Designing a nanobody against the Pol polyprotein of transposon TNT 1-94

The surface covered by this nanobody was a helical patch, mixing hydrophobic, polar and charged side chains, on the retrovirus-related Pol polyprotein from transposon TNT 1-94 of rosids. All structures and binding effects described here were computed, and none was tested experimentally.

Target sequence: MKYTKKDTIRQRSIIGNYYHWEMTEEKDIKIQINEYHKLLEDLKSKNLFLPNVFILELLIEKLLENWTNYKKHLKHRHKKISLTDLITHIIIEDANRKECAVAKAKSLATKANVV

Starting nanobody: QVQLVETGGGLVQPGGSLRLSCTASGFTISDYILTWYRQAPGKQRELVAVILPSGGRANYTDSVRGRFTISRDNTKNMVYLQMNSLKPEDTAVYYCNVLTSSSWGQGTQVTVSS

A model of the two together, with the target as the first chain:
């Protein structure tokens, strides 16, 4: 191999970075929302302005598969909301999911201790 | 080194007002999504308000909408929460943060009581 890892991931255009962006399960969703917002700001800095509806629809579509029921709920409501509204709803839902996961783990630990 | 310090809490009567301040040090807030959260005794910390970097677009949870206003001053590196028409249910420790951070400051106590 004649080139480094840096050369392999070398330079994507700002548009390319936006196009290839994906959510992953490994990162906290708030970190990924921030990444998406930074990509939008990068586009804006190059005078590339996306319609608000497109920005909202893409963020909703990029939500992971385990968010499927929530994505349906968001699609019904998002046509009349802003990006900050959508971000707010996602933050609240993430907190609810984390609370449920903690409660489930606690319940399983209690069952293990009873044996 | 990176730090957010909340001030401006206190005791206030129902219907009263308070202005909370949050001073950032060790970094510049200009490019960050900023938030206020609150935590009442025995409850989980909950989102109160969010504000985007440029343009200052903001949003709120339903329980505070129309009563609270989040704002930012990038030149002073500060975030604010103007709280009007305060209710006993607003009693909590209030925290500001960058959206992506899991590290919390000491917060500032707001107590709404007659």
């Amino acid at each position: 191999m004649k080139y480094t890892k840096k050369d392999t991931i070398r330079q994507r255009s700002i548009i390319g970075n936006y196009y290839h962006w994906e959510m992953t399960e490994e990162k906290d969703i708030k970190i990924q929302i921030n990444e998406y917002h930074k990509l939008l700001e990068d586009l804006k800095s190059k005078n590339l302005f996306l319609p608000n509806v497109f920005i909202l629809e893409l963020l909703i579509e990029k939500l992971l598969e385990n968010w499927t029921n929530y994505k349906k709920h968001l699609k019904h409501r998002h046509k009349k909301i802003s990006l900050t509204d959508l971000i707010t709803h996602i933050i609240i839902e993430d907190a609810n999911r984390k609370e449920c996961a903690v409660a489930k783990a606690k319940s399983l630990a209690t069952k293990a201790n009873v044996v | 080194q990176v730090q957010l310090v909340e001030t401006g809490g206190g005791l206030v009567q129902p219907g009263g007002s308070l202005r909370l301040s949050c001073t950032a040090s060790g970094f510049t807030i200009s490019d960050y999504i900023l938030t206020w959260y609150r935590q009442a005794p025995g409850k989980q910390r909950e989102l109160v308000a969010v504000i985007l970097p440029s343009g200052g677009r903001a949003n709120y949870t339903d329980s505070v909408r129309g009563r609270f206003t989040i704002s930012r001053d990038n030149t002073k590196n500060m975030v604010y929460l103007q709280m009007n028409s305060l209710k006993p249910e607003d009693t909590a420790v209030y925290y500001c943060n960058v959206l992506t951070s899991s590290s919390w400051g000491q917060g500032t106590q707001v107590t709404v009581s007659s």

Numbering is sequential along each chain rather than following an antibody scheme. Each design added a mutation to the incumbent, the best binder so far, and was compared with it.

Design 1. Arg57Met changed a CDR2 arginine that only grazed target Ser82 and Thr84. The predicted outcome was no real change in binding. Methionine rested against target Thr84, but binder Leu47 lost its contact with target Thr88, so gain and loss may have cancelled. The starting design remained the incumbent.

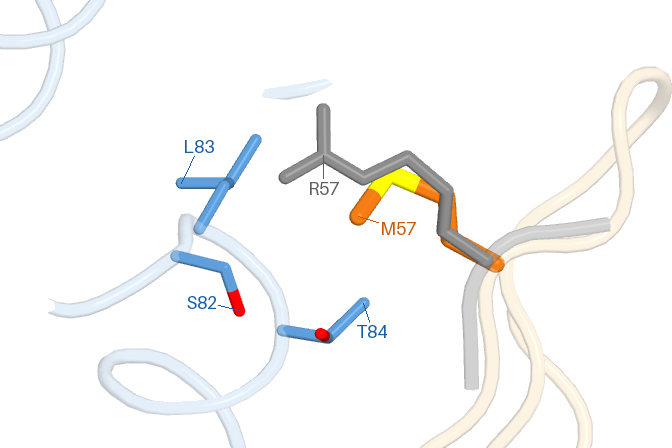
Arg57Met beside target Ser82, Leu83 and Thr84, with the old side chain gray, the new one orange and target residues blue. The close-ups each come from a single predicted structure, whose polar contacts are dashed; the discussion ignores those that don't recur across predictions.

Design 2. Arg57Ser replaced the same loosely engaged arginine. Bearing this substitution, the binder was predicted to bind more strongly. Serine hydrogen-bonded to target Thr84, suggesting that a short polar group suited this spot better than a long, flexible one. This design became the incumbent.

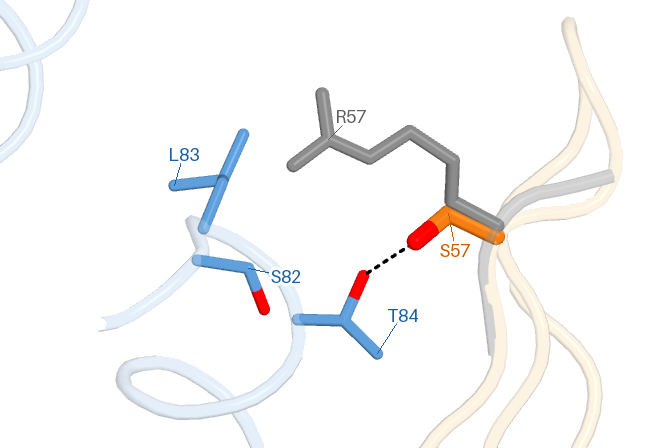
Arg57Ser beside target Ser82, Leu83 and Thr84.

Design 3. Thr100Ser removed a methyl group from a CDR3 residue lying against target Ile31 and Asn34. Introducing it left the predicted affinity essentially unchanged. Serine kept the contact with Ile31 and gave up Asn34, apparently at little cost. The incumbent stayed.

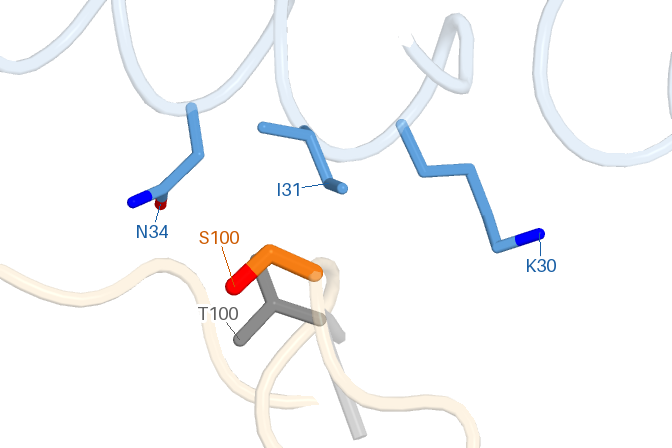
Thr100Ser with target Lys30, Ile31 and Asn34.

Design 4. Leu99Tyr altered the CDR3 leucine that packed against target Lys30 and Ile91. In silico, affinity declined sharply relative to the incumbent. No reliable binding arrangement emerged, leaving no new contacts to inspect. The rigid aromatic ring may have been too bulky for the space, and leucine was retained.

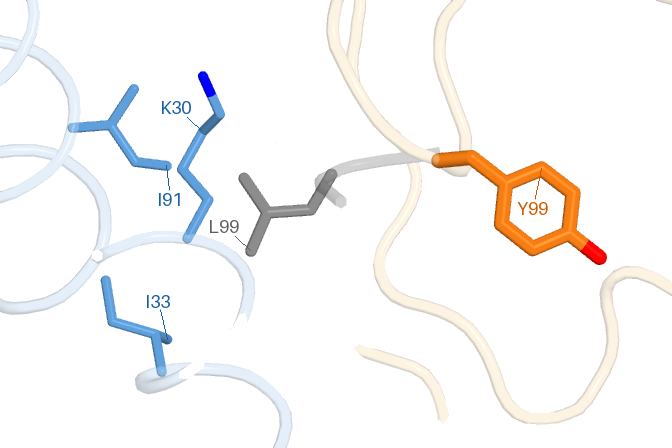
Leu99Tyr, superimposed on the incumbent's pose, with target Lys30, Ile33 and Ile91.

Design 5. Tyr32Asn changed a CDR1 residue with no consistent target contact. Compared with the incumbent, it produced tighter predicted binding and was carried forward. Asparagine made no consistent contact either, so the contacts did not explain the gain.

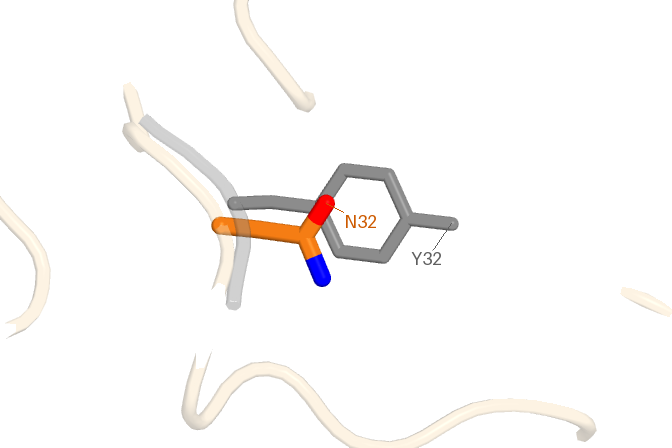
Tyr32Asn, with no target residue near enough to be drawn.

Design 6. Leu52Gly removed a CDR2 side chain that leaned on target His37 and Thr84. The binder ended up binding far worse in the model, which could not place it with confidence. The leucine probably supplied important packing between these parts of the target, and it was kept.

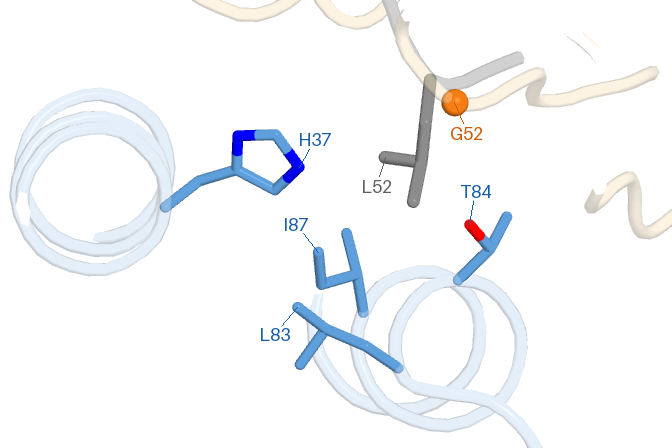
Leu52Gly with target His37, Leu83, Thr84 and Ile87.

Design 7. Ser57Asn replaced the binder serine that hydrogen-bonded to target Thr84. The computed outcome was little change, and serine stayed. Asparagine merely brushed Thr84, so the hydrogen bond seemed dispensable. The earlier gain may have owed more to having a compact polar residue here.

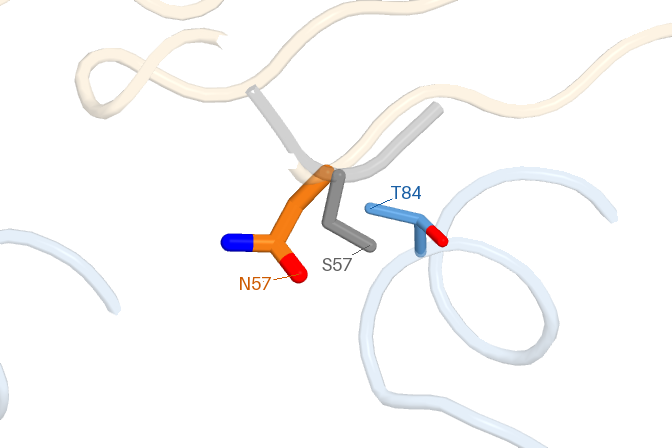
Ser57Asn beside target Thr84.

Design 8. Pro53Gly changed a CDR2 proline that sat against target His37. With this substitution, the binder was expected to bind more strongly, and it became the incumbent. Gly53 and binder Asp31 each gained a backbone hydrogen bond to target His37, and binder Ser54 gained one to target Glu41. Binder Leu99 also reached target Ile33. Proline constrains the backbone and lacks an amide hydrogen, so glycine probably freed the loop to settle against the helix.

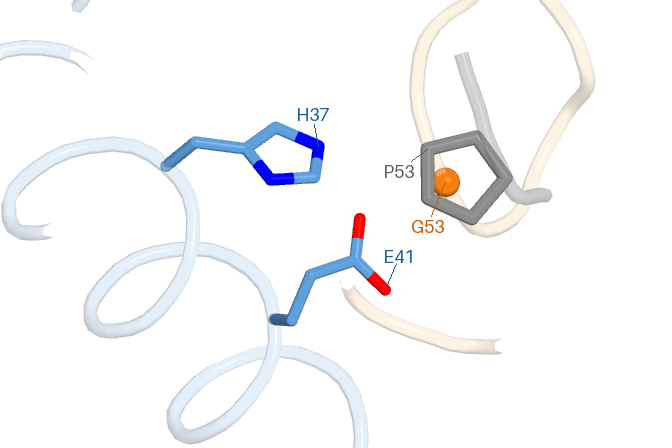
Pro53Gly with target His37 and Glu41.

Design 9. Thr100Ser was tried again, now in a binder carrying Asn32 and Gly53, where the threonine still touched target Ile31 and Asn34. Introducing it increased the predicted affinity, and it was adopted. Serine held both contacts this time, and binder Asn32 gained a hydrogen bond to target Asn34. The contrast with design 3 suggested that the mutation's value depended on the surrounding loops.

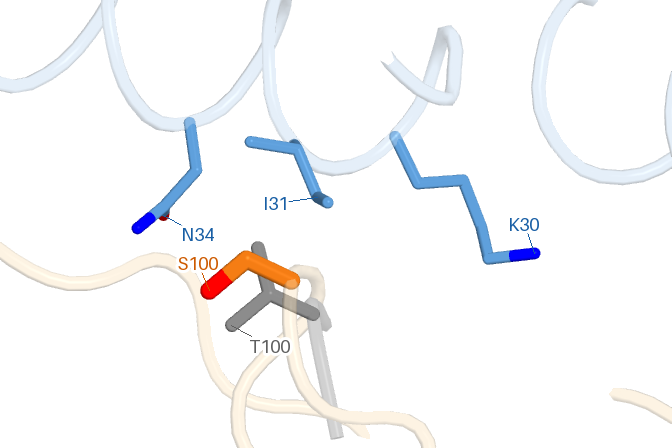
Thr100Ser with target Lys30, Ile31 and Asn34.

Design 10. Gly53Arg replaced the binder glycine whose backbone bonded to target His37. Computed affinity fell far below the incumbent's. Arginine pressed against target His37, Lys38 and Glu41, bringing its positive charge close to that of Lys38. Binder Asp31 lost its hydrogen bond to His37 and its packing against Lys38 and Glu41. Crowding and repulsion were the likely causes, and glycine stayed.

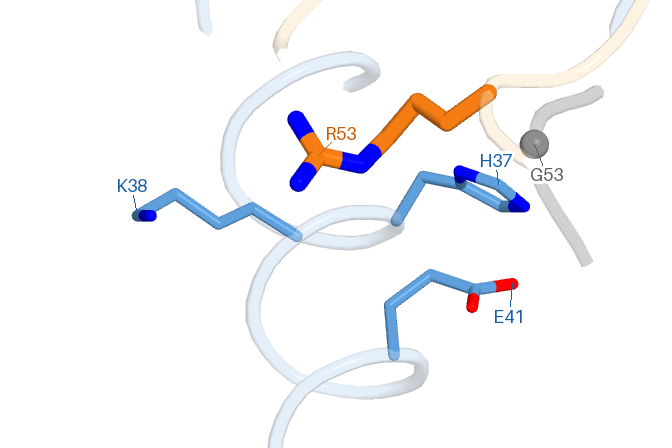
Gly53Arg with target His37, Lys38 and Glu41.

Design 11. Leu52Ser shortened the binder leucine, which by then contacted target His37, Leu83 and Thr84. It produced much looser predicted binding and was dropped. Serine scarcely reached His37 and Thr84. Binder Asp31 and Ser54 lost their backbone hydrogen bonds to the target, and Asp31 lay near the like charge of target Glu41. New contacts from binder Asn32 to target Lys38 and binder Val50 to target Thr84 did not compensate. As in design 6, hydrophobic bulk seemed necessary here.

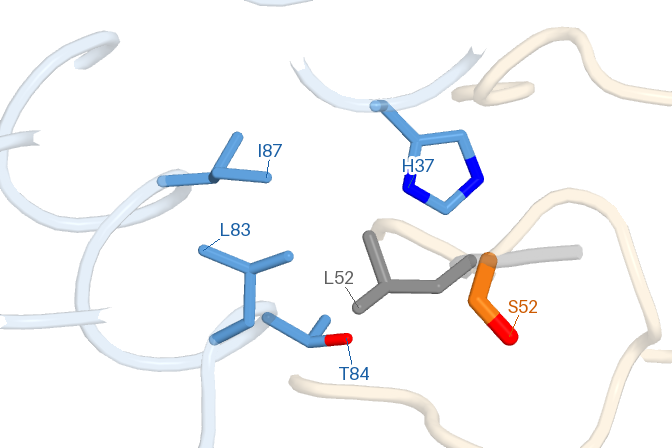
Leu52Ser with target His37, Leu83, Thr84 and Ile87.

Design 12. Leu99Met exchanged the binder leucine lying against target Lys30, Ile33 and Ile91. The binder ended up binding about as well as before in the model. Methionine kept those partners and added target Asn34 and Ile87, while binder Ser100 lost target Ile31 and Asn34. A flexible hydrophobic chain apparently fitted, but at its neighbor's expense. Leucine was retained.

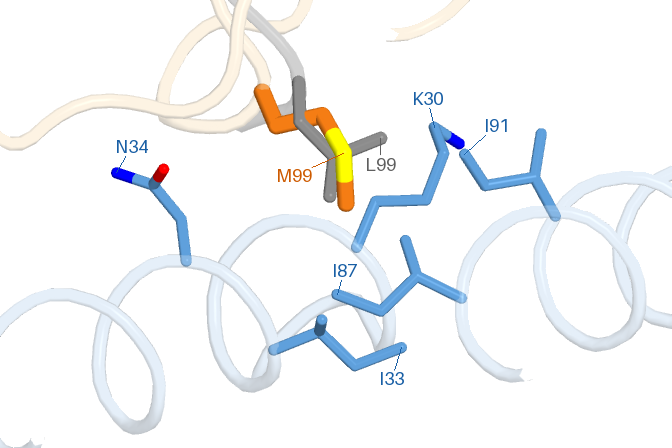
Leu99Met with target Lys30, Ile33, Asn34, Ile87 and Ile91.

Design 13. Gly55Asp added an acidic side chain at a CDR2 position with no lasting target contact. The predicted outcome was no appreciable change. Aspartate only skimmed target Lys44, probably too lightly to matter, and the incumbent stood.

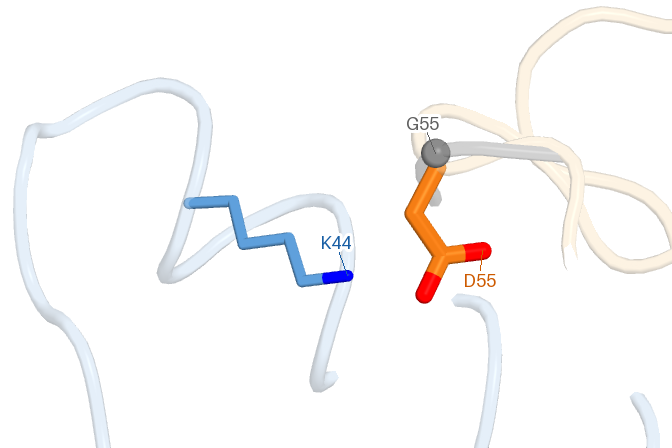
Gly55Asp beside target Lys44.

Design 14. Leu99Arg put a positive charge in place of the binder leucine touching target Lys30, Ile33 and Ile91. Bearing it, the binder was predicted to bind far less strongly. The pose shifted, with arginine lying against target Asp28 and Ile31 instead. Binder Asp31 moved its backbone hydrogen bond from target His37 to Asn34, and binder Asn32 lost its bond to Asn34. A charge probably could not be accommodated among the isoleucines and beside Lys30, and the mutation was discarded.

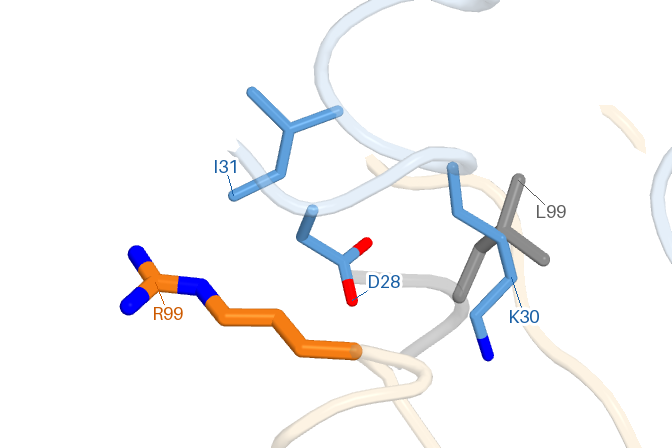
Leu99Arg with target Asp28, Lys30 and Ile31, the incumbent superimposed on the variant's pose.

Design 15. Gly55Glu placed a longer acid at the binder glycine that lacked a lasting target contact. Introducing it left the modelled affinity about the same. Glutamate formed a salt bridge with target Lys44, but such pairs at an interface's edge often gain little because they compete with water. Glycine stayed.

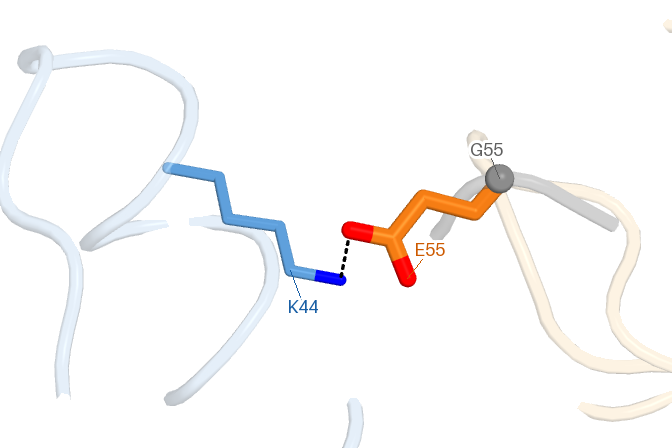
Gly55Glu beside target Lys44.

Design 16. Asp31Asn neutralized a CDR1 residue that made a backbone hydrogen bond to target His37 and packed against target Lys38 and Glu41. In silico, affinity was on par with the incumbent, which was kept. Asparagine preserved all these contacts, suggesting that shape and backbone position mattered more than charge.

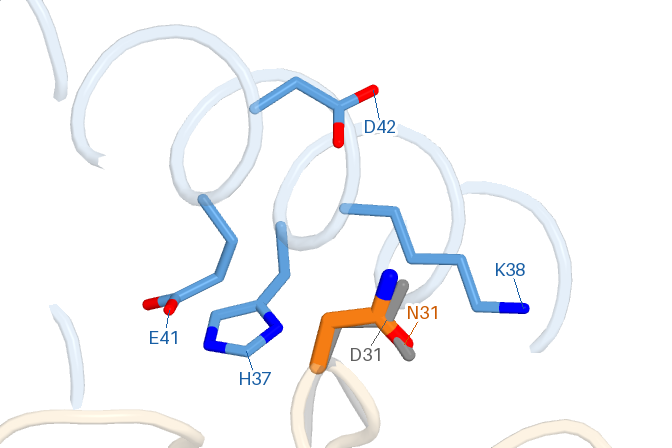
Asp31Asn with target His37, Lys38, Glu41 and Asp42.

The best binder was design 9, carrying Tyr32Asn + Pro53Gly + Arg57Ser + Thr100Ser. It was predicted to bind far better than the starting nanobody, with a confidently modelled interface.

Final nanobody: QVQLVETGGGLVQPGGSLRLSCTASGFTISDNILTWYRQAPGKQRELVAVILGSGGSANYTDSVRGRFTISRDNTKNMVYLQMNSLKPEDTAVYYCNVLSSSSWGQGTQVTVSS

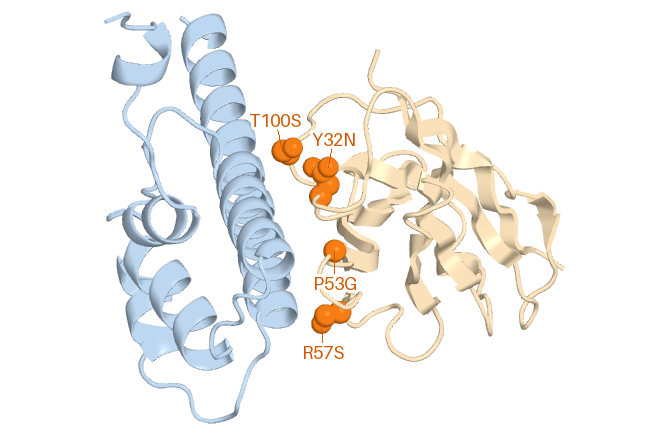
The final complex, with the target pale blue, the binder pale orange and side chains that differ from the start as orange spheres.

The predictions favored a binder with aliphatic side chains at two anchor points: leucine at 52, against target His37, Leu83 and Thr84, and leucine or methionine at 99, against target Lys30, Ile33 and Ile91. Around these, they favored glycine at binder position 53, which accompanied backbone hydrogen bonding to target His37 and Glu41, and a compact polar residue at 57. They also favored asparagine at 32 with serine at 100, both meeting target Asn34. Binder position 31 accepted aspartate or asparagine. Binder Ile33, Leu47, Ser54 and Asn59 completed the interface, the last bonding to target Asp85 and Thr88, but none was varied. Acids at binder position 55 brought no predicted benefit, and the changes to avoid were shrinking Leu52, putting arginine at 53, and putting tyrosine or arginine at 99.